Researcher: What surface does the binder cover? The target is a lipocalin-like protein from Nocardia.

Target sequence: MGQATEPLSQAQARSLDLAGEWYTVVYGEPAAPAAILQVVRGNRHIDVTFPDDHGRPVLTFDFRQIDDDRMFLTTVTRWEYGADSARSMSDADVVDKLSYREDGTVHRDLRDQRTHERTTTDFAEVDVNGNWEPVPVFGDWASIARRDR

Starting design, a 93-residue minibinder: DDNDKIVKKLKKKNGDGQIYYFKENGVPDLVIKPPKKLADYLKDEENRYEYIDFLFNLLRAIGSEDFKKIVDLEKLEKKAKKFGMEELLELLR

Co-folded model of the target and the binder:
Amino acid sequence: MGQATEPLSQAQARSLDLAGEWYTVVYGEPAAPAAILQVVRGNRHIDVTFPDDHGRPVLTFDFRQIDDDRMFLTTVTRWEYGADSARSMSDADVVDKLSYREDGTVHRDLRDQRTHERTTTDFAEVDVNGNWEPVPVFGDWASIARRDR
Amino acid sequence: DDNDKIVKKLKKKNGDGQIYYFKENGVPDLVIKPPKKLADYLKDEENRYEYIDFLFNLLRAIGSEDFKKIVDLEKLEKKAKKFGMEELLELLR
Repeated sequence: MGQATEPLSQAQARSLDLAGEWYTVVYGEPAAPAAILQVVRGNRHIDVTFPDDHGRPVLTFDFRQIDDDRMFLTTVTRWEYGADSARSMSDADVVDKLSYREDGTVHRDLRDQRTHERTTTDFAEVDVNGNWEPVPVFGDWASIARRDR
Repeated sequence: DDNDKIVKKLKKKNGDGQIYYFKENGVPDLVIKPPKKLADYLKDEENRYEYIDFLFNLLRAIGSEDFKKIVDLEKLEKKAKKFGMEELLELLR
């Protein structure tokens, strides 16, 4: 299966990946993506954002590449919305961010945007075995784009 | 069918950015290269969230007449101009 048989646009997208340049993947159906990924291999970064049932971005996983084979889930961010399906991230009621380190320390930053209150909490000895993810091959996003972790 | 229309609309270039489509797993995947100016802007985490939010709203508005009726189109247009992606607004027509 030579490169001459691939569509030109696919080959150009693979070139972005090989060069480590920033690109965005719309995973799943374009009208209702299962996830949107920001891939910057040159900066060892991939993030994955999932929508809620209304199509609003509700959950983001930030991964950092640790070595040739492994990504580590460093940040989980969740936005909570009210009933209005036209709301955006700037209109979210709550932003809840968990920052993980490999040693099992976790920092939680909870912001209530209705009251402007911020609560921070630190945890230790958290099991982070589930935070590891294989480095994805270009075009094969199904594992890293898993919402359930 | 609706996804095919969206893909055809999204194959146009957006400044120095590019939109790529390929289908290897039976579900279409789109690859977008942001304009160079936008890539520099997105180095900041909060700016990345703003961009992600914009993409979800834009793609859904392109693909759903029901959502297009309730989305804040003026806000969406301002974001597109801010991100240098205003050519994509023609896909809402």

Modeller: The binder's second strand pairs with the target's backbone at T24 and V26. Its first strand lies against the target helix bearing A13 and L16, and its third helix crosses the sheet around I36 and T49, reaching M89. Every structure and binding verdict here is computed, not measured.

Researcher: The first trial is P28D/L59A. Binder P28 grazes target V26, G28 and P30, and L59 rests on V26. True or false: this variant is predicted to outperform the starting design.

Modeller: True, and it becomes the running best. D28 skims target G28, while A59 settles against P33. Binder D29 now meets target V25, and binder I62 meets A31. A smaller side chain may let the helix sit closer, but either substitution could be responsible.

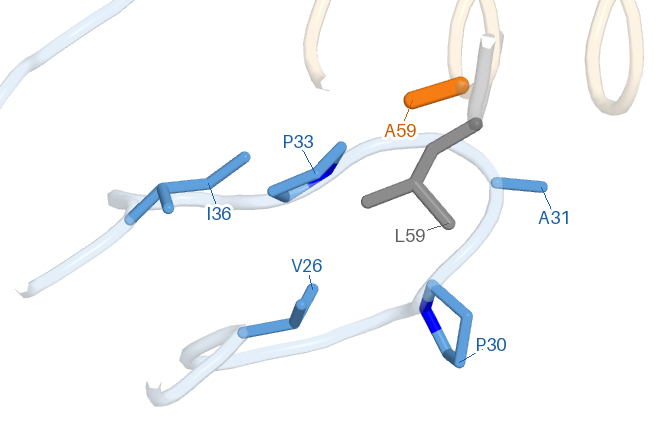
L59A near target V26, A31 and P33, with the old side chain gray, the new one orange and target residues blue. Throughout, dashed lines are the polar contacts of just the one model drawn; the discussion ignores those that don't recur across predictions.

Researcher: In the running best, neither binder N3 nor S64 holds a steady contact. Is predicted binding gained or reduced with N3D/S64D?

Modeller: Neither; it's about unchanged, so both are dropped. D3 comes near the like charge of target E29, and D64 touches nothing consistently. Any repulsion at this edge seems mild.

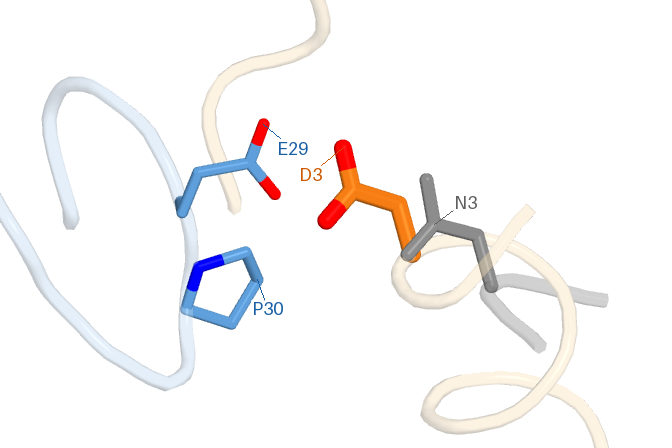
N3D beside target E29 and P30.

Researcher: Take N3D/Y20F, where binder Y20 lies on target Q12, A13 and L16. Does it strengthen the modelled hold?

Modeller: No, predicted binding gets far weaker. F20 keeps those neighbors and adds target L8, and D3 has no steady partner. The binder shifts, losing the salt bridge from its R48 to target D47. The local contacts don't explain so large a drop.

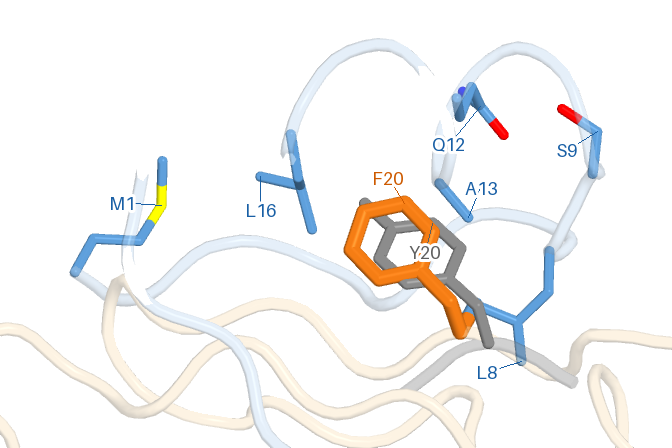
Y20F among target L8, Q12, A13 and L16.

Researcher: Now Y20F/D29I, with binder D29 lying against target V25 and Y27. Does that sacrifice predicted strength?

Modeller: No, it improves, and both substitutions enter the running best. F20 covers target S9, Q12, A13 and L16, while I29 lightly brushes V25, V26, Y27, G139 and W141. That largely nonpolar patch plausibly suits isoleucine better than a carboxylate, which is costly to strip of water. Y20F's opposite outcomes show how much its partner substitution may matter.

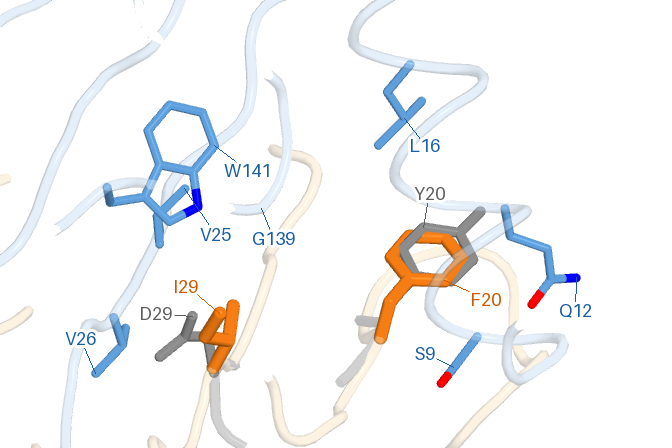
Y20F and D29I with target S9, Q12, L16, V25 and W141.

Researcher: Binder D53 touches target S88 and M89, hydrogen bonding to the latter's backbone, and L55 leans on I36. Is D53G/L55I predicted to be stickier?

Modeller: No, likely unchanged, and it isn't kept. G53 gives up the hydrogen bond and only grazes target G55, while I55 touches T24 as well as I36. Either the bond is dispensable or the added packing offsets its loss.

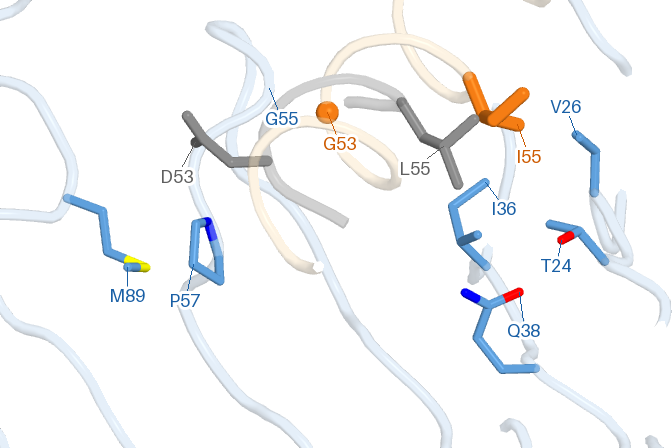
L55I and D53G near target T24, I36, G55 and M89.

Researcher: Binder E24 hydrogen bonds to target Q10 and touches G139; Y49 sits on W79 and M89. True or false: E24Y/Y49W would come out ahead in the predictions.

Modeller: False, it would tie, so the running best stays. Y24 trades the hydrogen bond for contact with target D140, keeping G139. W49 has the same partners as the tyrosine, suggesting that either aromatic ring serves there.

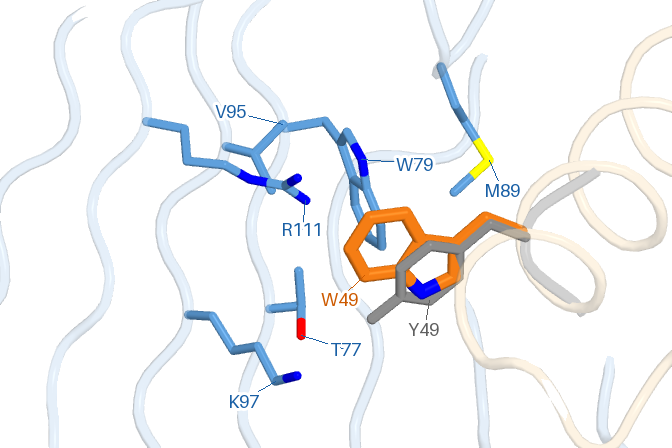
Y49W beside target W79 and M89.

Researcher: Binder N3 now touches target E29, and L30 meets V26 through both backbone and side chain. Is modelled binding gained or reduced with N3A/L30R?

Modeller: Reduced. A3 loses its contact. R30 keeps the backbone hydrogen bond but moves its packing from target V26 to P30, which binder I6 and L10 leave. Arginine may cover valine poorly and displace the first helix, though N3A could contribute.

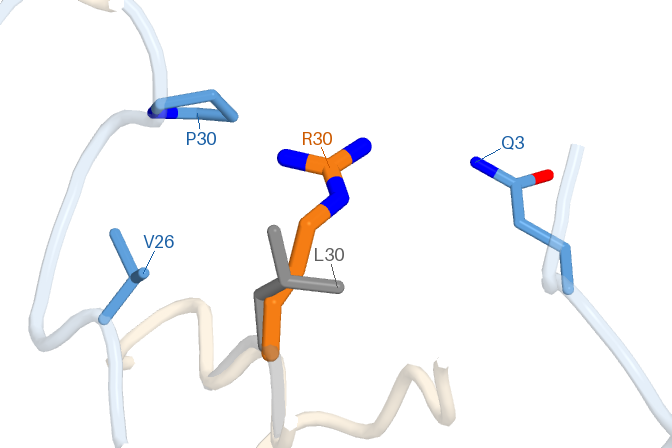
L30R near target V26 and P30.

Researcher: Binder D28 has a backbone hydrogen bond with target G28 and touches P30, whereas E46 has no steady partner. Does D28E/E46D strengthen the predicted grip?

Modeller: No, it stays roughly where it was, and neither is adopted. E28 preserves the backbone bond and reaches target E29, gaining contact but approaching a like charge. Those effects may cancel. D46 stays clear.

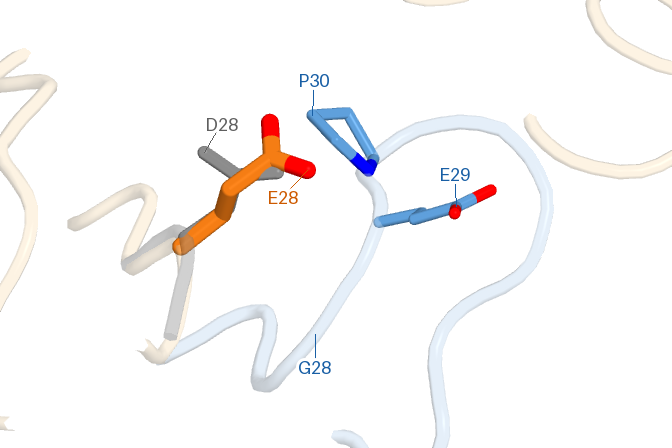
D28E alongside target G28, E29 and P30.

Researcher: Binder G15 skims target Q12, and R48 lies on W22 while forming a salt bridge with D47. Does G15V/R48M sacrifice computed strength?

Modeller: No, strength is preserved, though without a gain to carry forward. V15 makes no steady contact. M48 loses the salt bridge but covers target W22 and Q38, so a long side chain against the tryptophan may matter more than the charge.

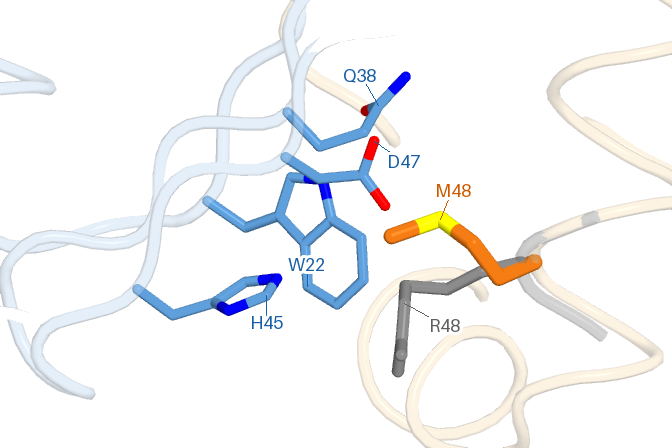
R48M among target W22, Q38 and D47.

Researcher: Binder Y21 hydrogen bonds through its backbone to target S9. Y51 hydrogen bonds to T24 and rests on Q38. Is Y21E/Y51D likely to be stickier in the model?

Modeller: No, it's predicted to be far less sticky. Neither acid holds a contact, and the binder shifts, its first helix leaving target E29 and P30. Removing the rings could cost both interface packing and support for the binder's own fold; their shares can't be separated.

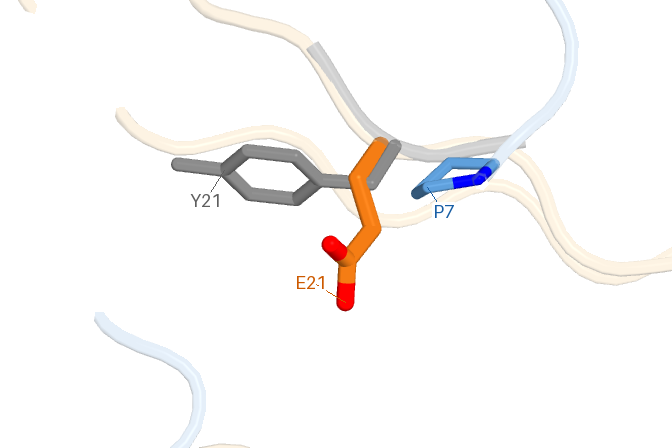
Y21E with target P7 nearby.

Researcher: Consider L30I/E45Q. Binder L30 lies on target V26, and E45 forms a salt bridge with K97 close to the like-charged D62. True or false: the variant is predicted to beat the running best.

Modeller: False, they tie, and the running best stands. I30 keeps the backbone bond and packing with target V26, unlike arginine, which kept only the bond, and adds P30. Q45 hydrogen bonds to K97. Neutralizing that position removes an attraction and a repulsion together, perhaps an even trade.

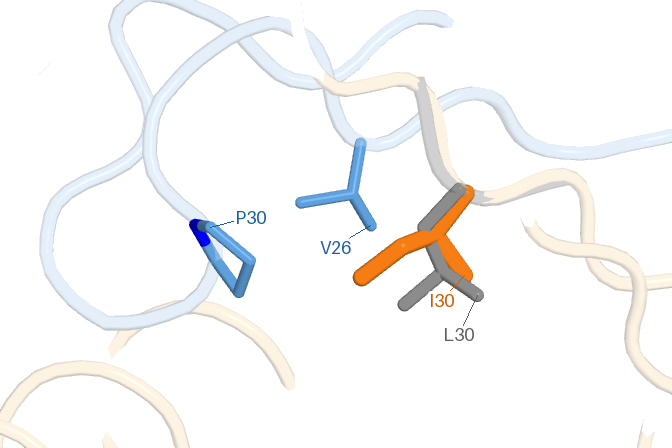
L30I against target V26 and P30.

Researcher: Binder K23 only just reaches target Q10, and L55 contacts I36. With K23R/L55F, is predicted binding gained or reduced?

Modeller: Neither, so these are set aside too. R23 remains marginal, and F55 touches target T24 and I36, as isoleucine did. The site appears to accept several hydrophobic shapes without rewarding extra bulk.

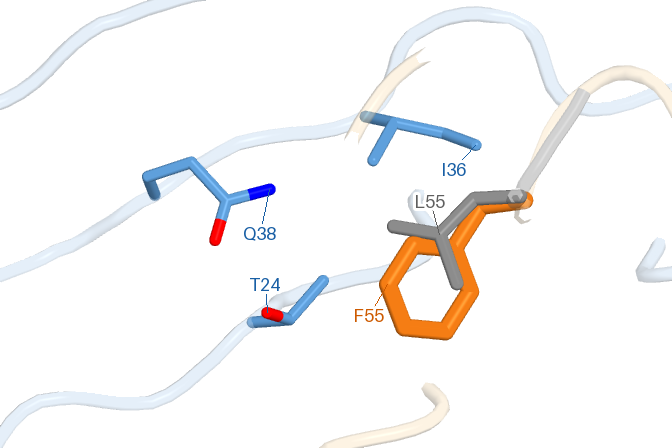
L55F near target T24, I36 and Q38.

Researcher: Binder L10 rests on target P30, and I29 brushes the patch around V25 and W141. Does L10I/I29R strengthen the modelled hold?

Modeller: No, predicted binding gets weaker. I10 loses target P30, as does binder I6. R29 packs against V25 and Y27, much as aspartate did. Both charged residues appear in designs that trail the running best, hinting at a nonpolar preference, although the loosened first helix could also explain this result.

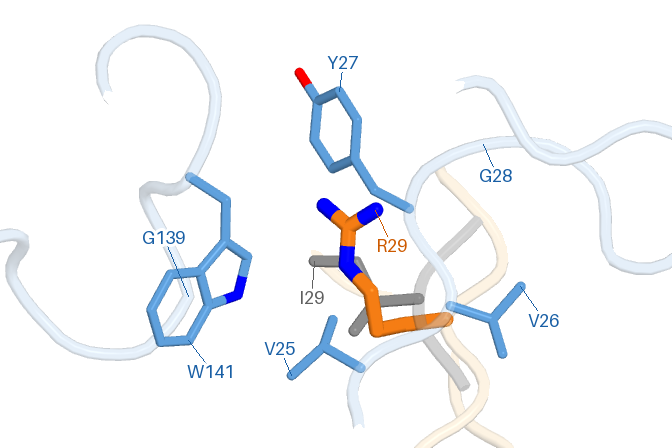
I29R near target V25, Y27 and W141.

Researcher: Binder F20 covers target S9, Q12, A13 and L16, and D53 bonds to the backbone of M89. Does F20Y/D53L sacrifice predicted strength?

Modeller: Yes, a great deal. Y20 keeps the same partners, but L53 abandons target S88 and M89 for G55, and the binder's first helix loses E29 and P30. Glycine also lacked the hydrogen bond and tied, so that loss alone is an unlikely explanation. Leucine's bulk or the restored hydroxyl may contribute.

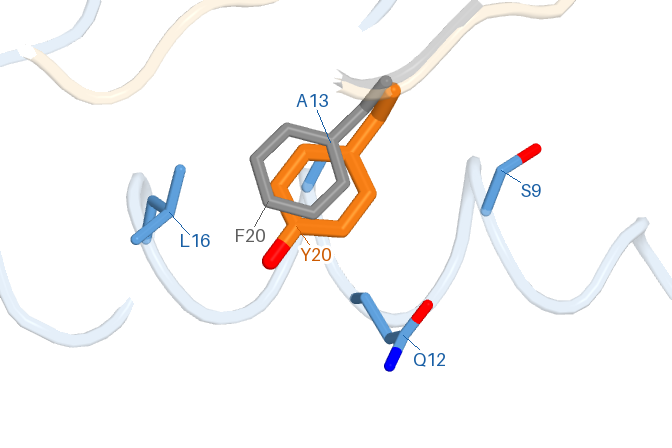
F20Y against target S9, Q12, A13 and L16.

Researcher: Binder V31 nestles against target A13 and Y23, and L55 sits on I36. Is V31Q/L55P expected to make the binder stickier?

Modeller: No, it's predicted to be much less sticky, and the binder shifts. Q31 adds target F138 and a hydrogen bond to A13's backbone, while P55 leaves I36 for T24. Proline probably distorts the third helix, and glutamine brings a polar group into a nonpolar site. Either could outweigh the new bond.

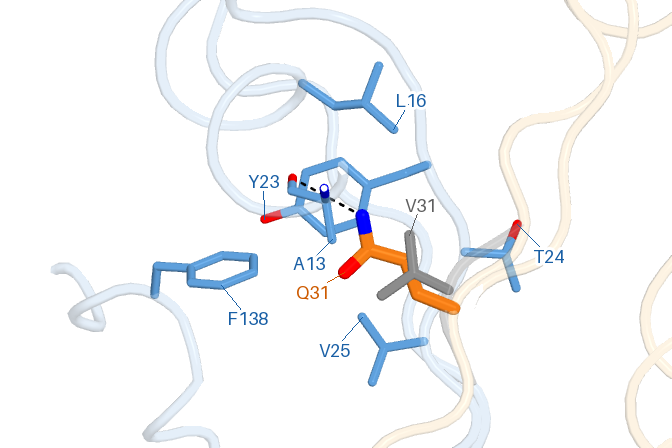
V31Q among target A13, Y23 and F138.

Researcher: Binder P35, in a loop, and N57, in the third helix, have no steady target contacts. True or false: P35S/N57T would outperform the running best in predicted binding.

Modeller: True, and both are carried forward. Neither new residue contacts the target steadily, though binder R60 gains packing against target R56. The contacts don't really explain the improvement; a subtle adjustment of the binder's shape is possible.

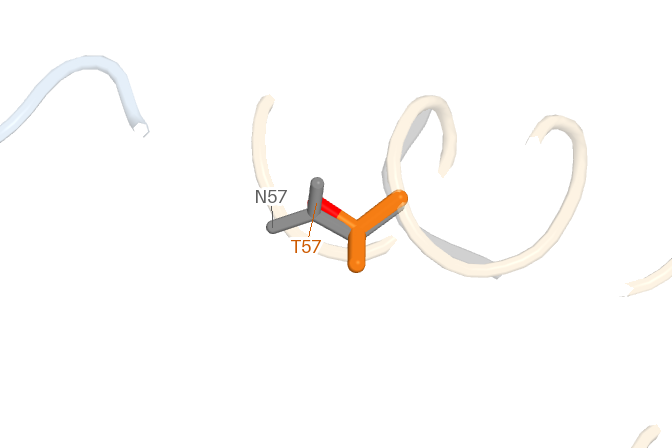
N57T, with no target residue close enough to be drawn.

Researcher: Binder V27 touches target Y27, and V31 still meets A13 and Y23. Is computed binding gained or reduced with V27E/V31Y?

Modeller: Reduced. E27 adds a hydrogen bond to target Y27. Y31 leaves A13, touches Y23, V25, F138 and W141, and hydrogen bonds to W141. However, binder D28 loses its backbone bond with target G28. The larger ring may pry the paired strands apart, though V27E could share the blame.

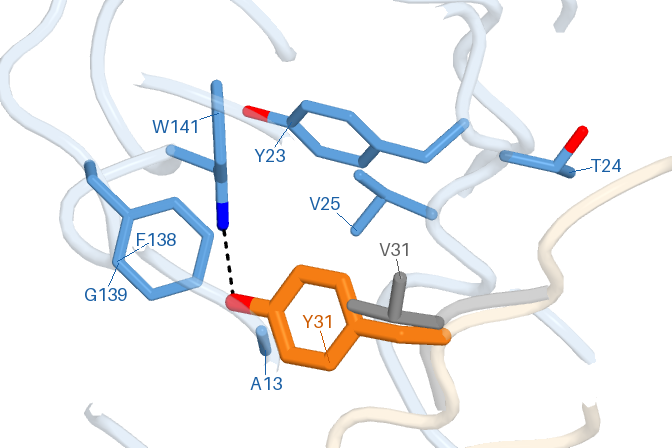
V31Y among target Y23, V25, F138 and W141.

Researcher: Binder F22 lies on target Q10 and F138, and D53 bonds to M89's backbone. Does F22A/D53E strengthen predicted binding?

Modeller: No, it's predicted to be far weaker. A22 loses both contacts, whereas E53 keeps the hydrogen bond and adds target P57. The missing ring is the likelier cause, although both larger replacements for D53 occur in variants that fare badly.

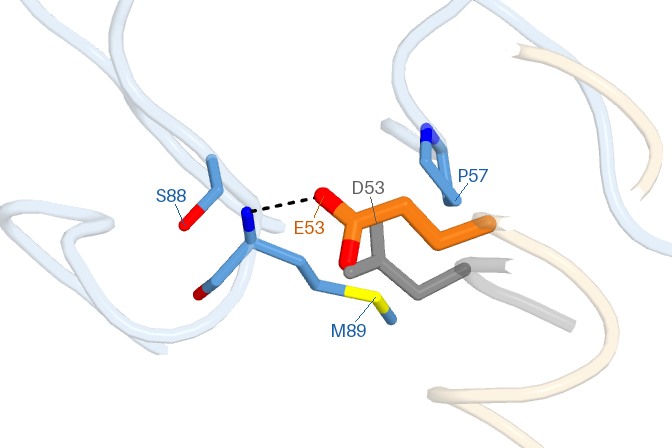
D53E near target P57, S88 and M89.

Researcher: Which design is best overall?

Modeller: The one carrying Y20F/P28D/D29I/P35S/N57T/L59A. It is predicted to bind far better than the start, with a confidently modelled interface.

Final sequence: DDNDKIVKKLKKKNGDGQIFYFKENGVDILVIKPSKKLADYLKDEENRYEYIDFLFTLARAIGSEDFKKIVDLEKLEKKAKKFGMEELLELLR

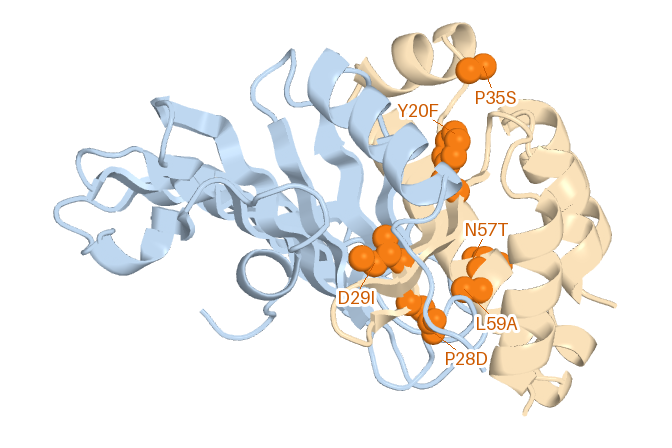
The whole final complex, with the target pale blue, the binder pale orange and side chains that differ from the start as orange spheres.

Researcher: What does this target want from a binder?

Modeller: The predictions favor a strand whose backbone, at binder positions 28, 30 and 32, pairs with target G28, V26 and T24. Its side chains do best compact and nonpolar: isoleucine at 29, leucine or isoleucine at 30, and valine at 31. Binder rings at 20 and 22 cover the target's helix and F138, while the first helix rests on target P30.

Along the binder's third helix, the favored design has a long side chain at 48 against target W22, an aromatic at 49 on W79 and M89, tyrosine at 51 by T24, and hydrophobic residues at 55 and 56 over I36. Small residues suit 53 and 59, and the salt bridges from 45 and 48 appear replaceable.

Since substitutions come in pairs, the cautions are inferences. The predictions argue against arginine at 29 or 30, larger polar residues at 31, proline at 55, and stripping the rings from 21, 22 or 51. They also give little reason to chase extra hydrogen bonds at the expense of strand pairing and nonpolar fit.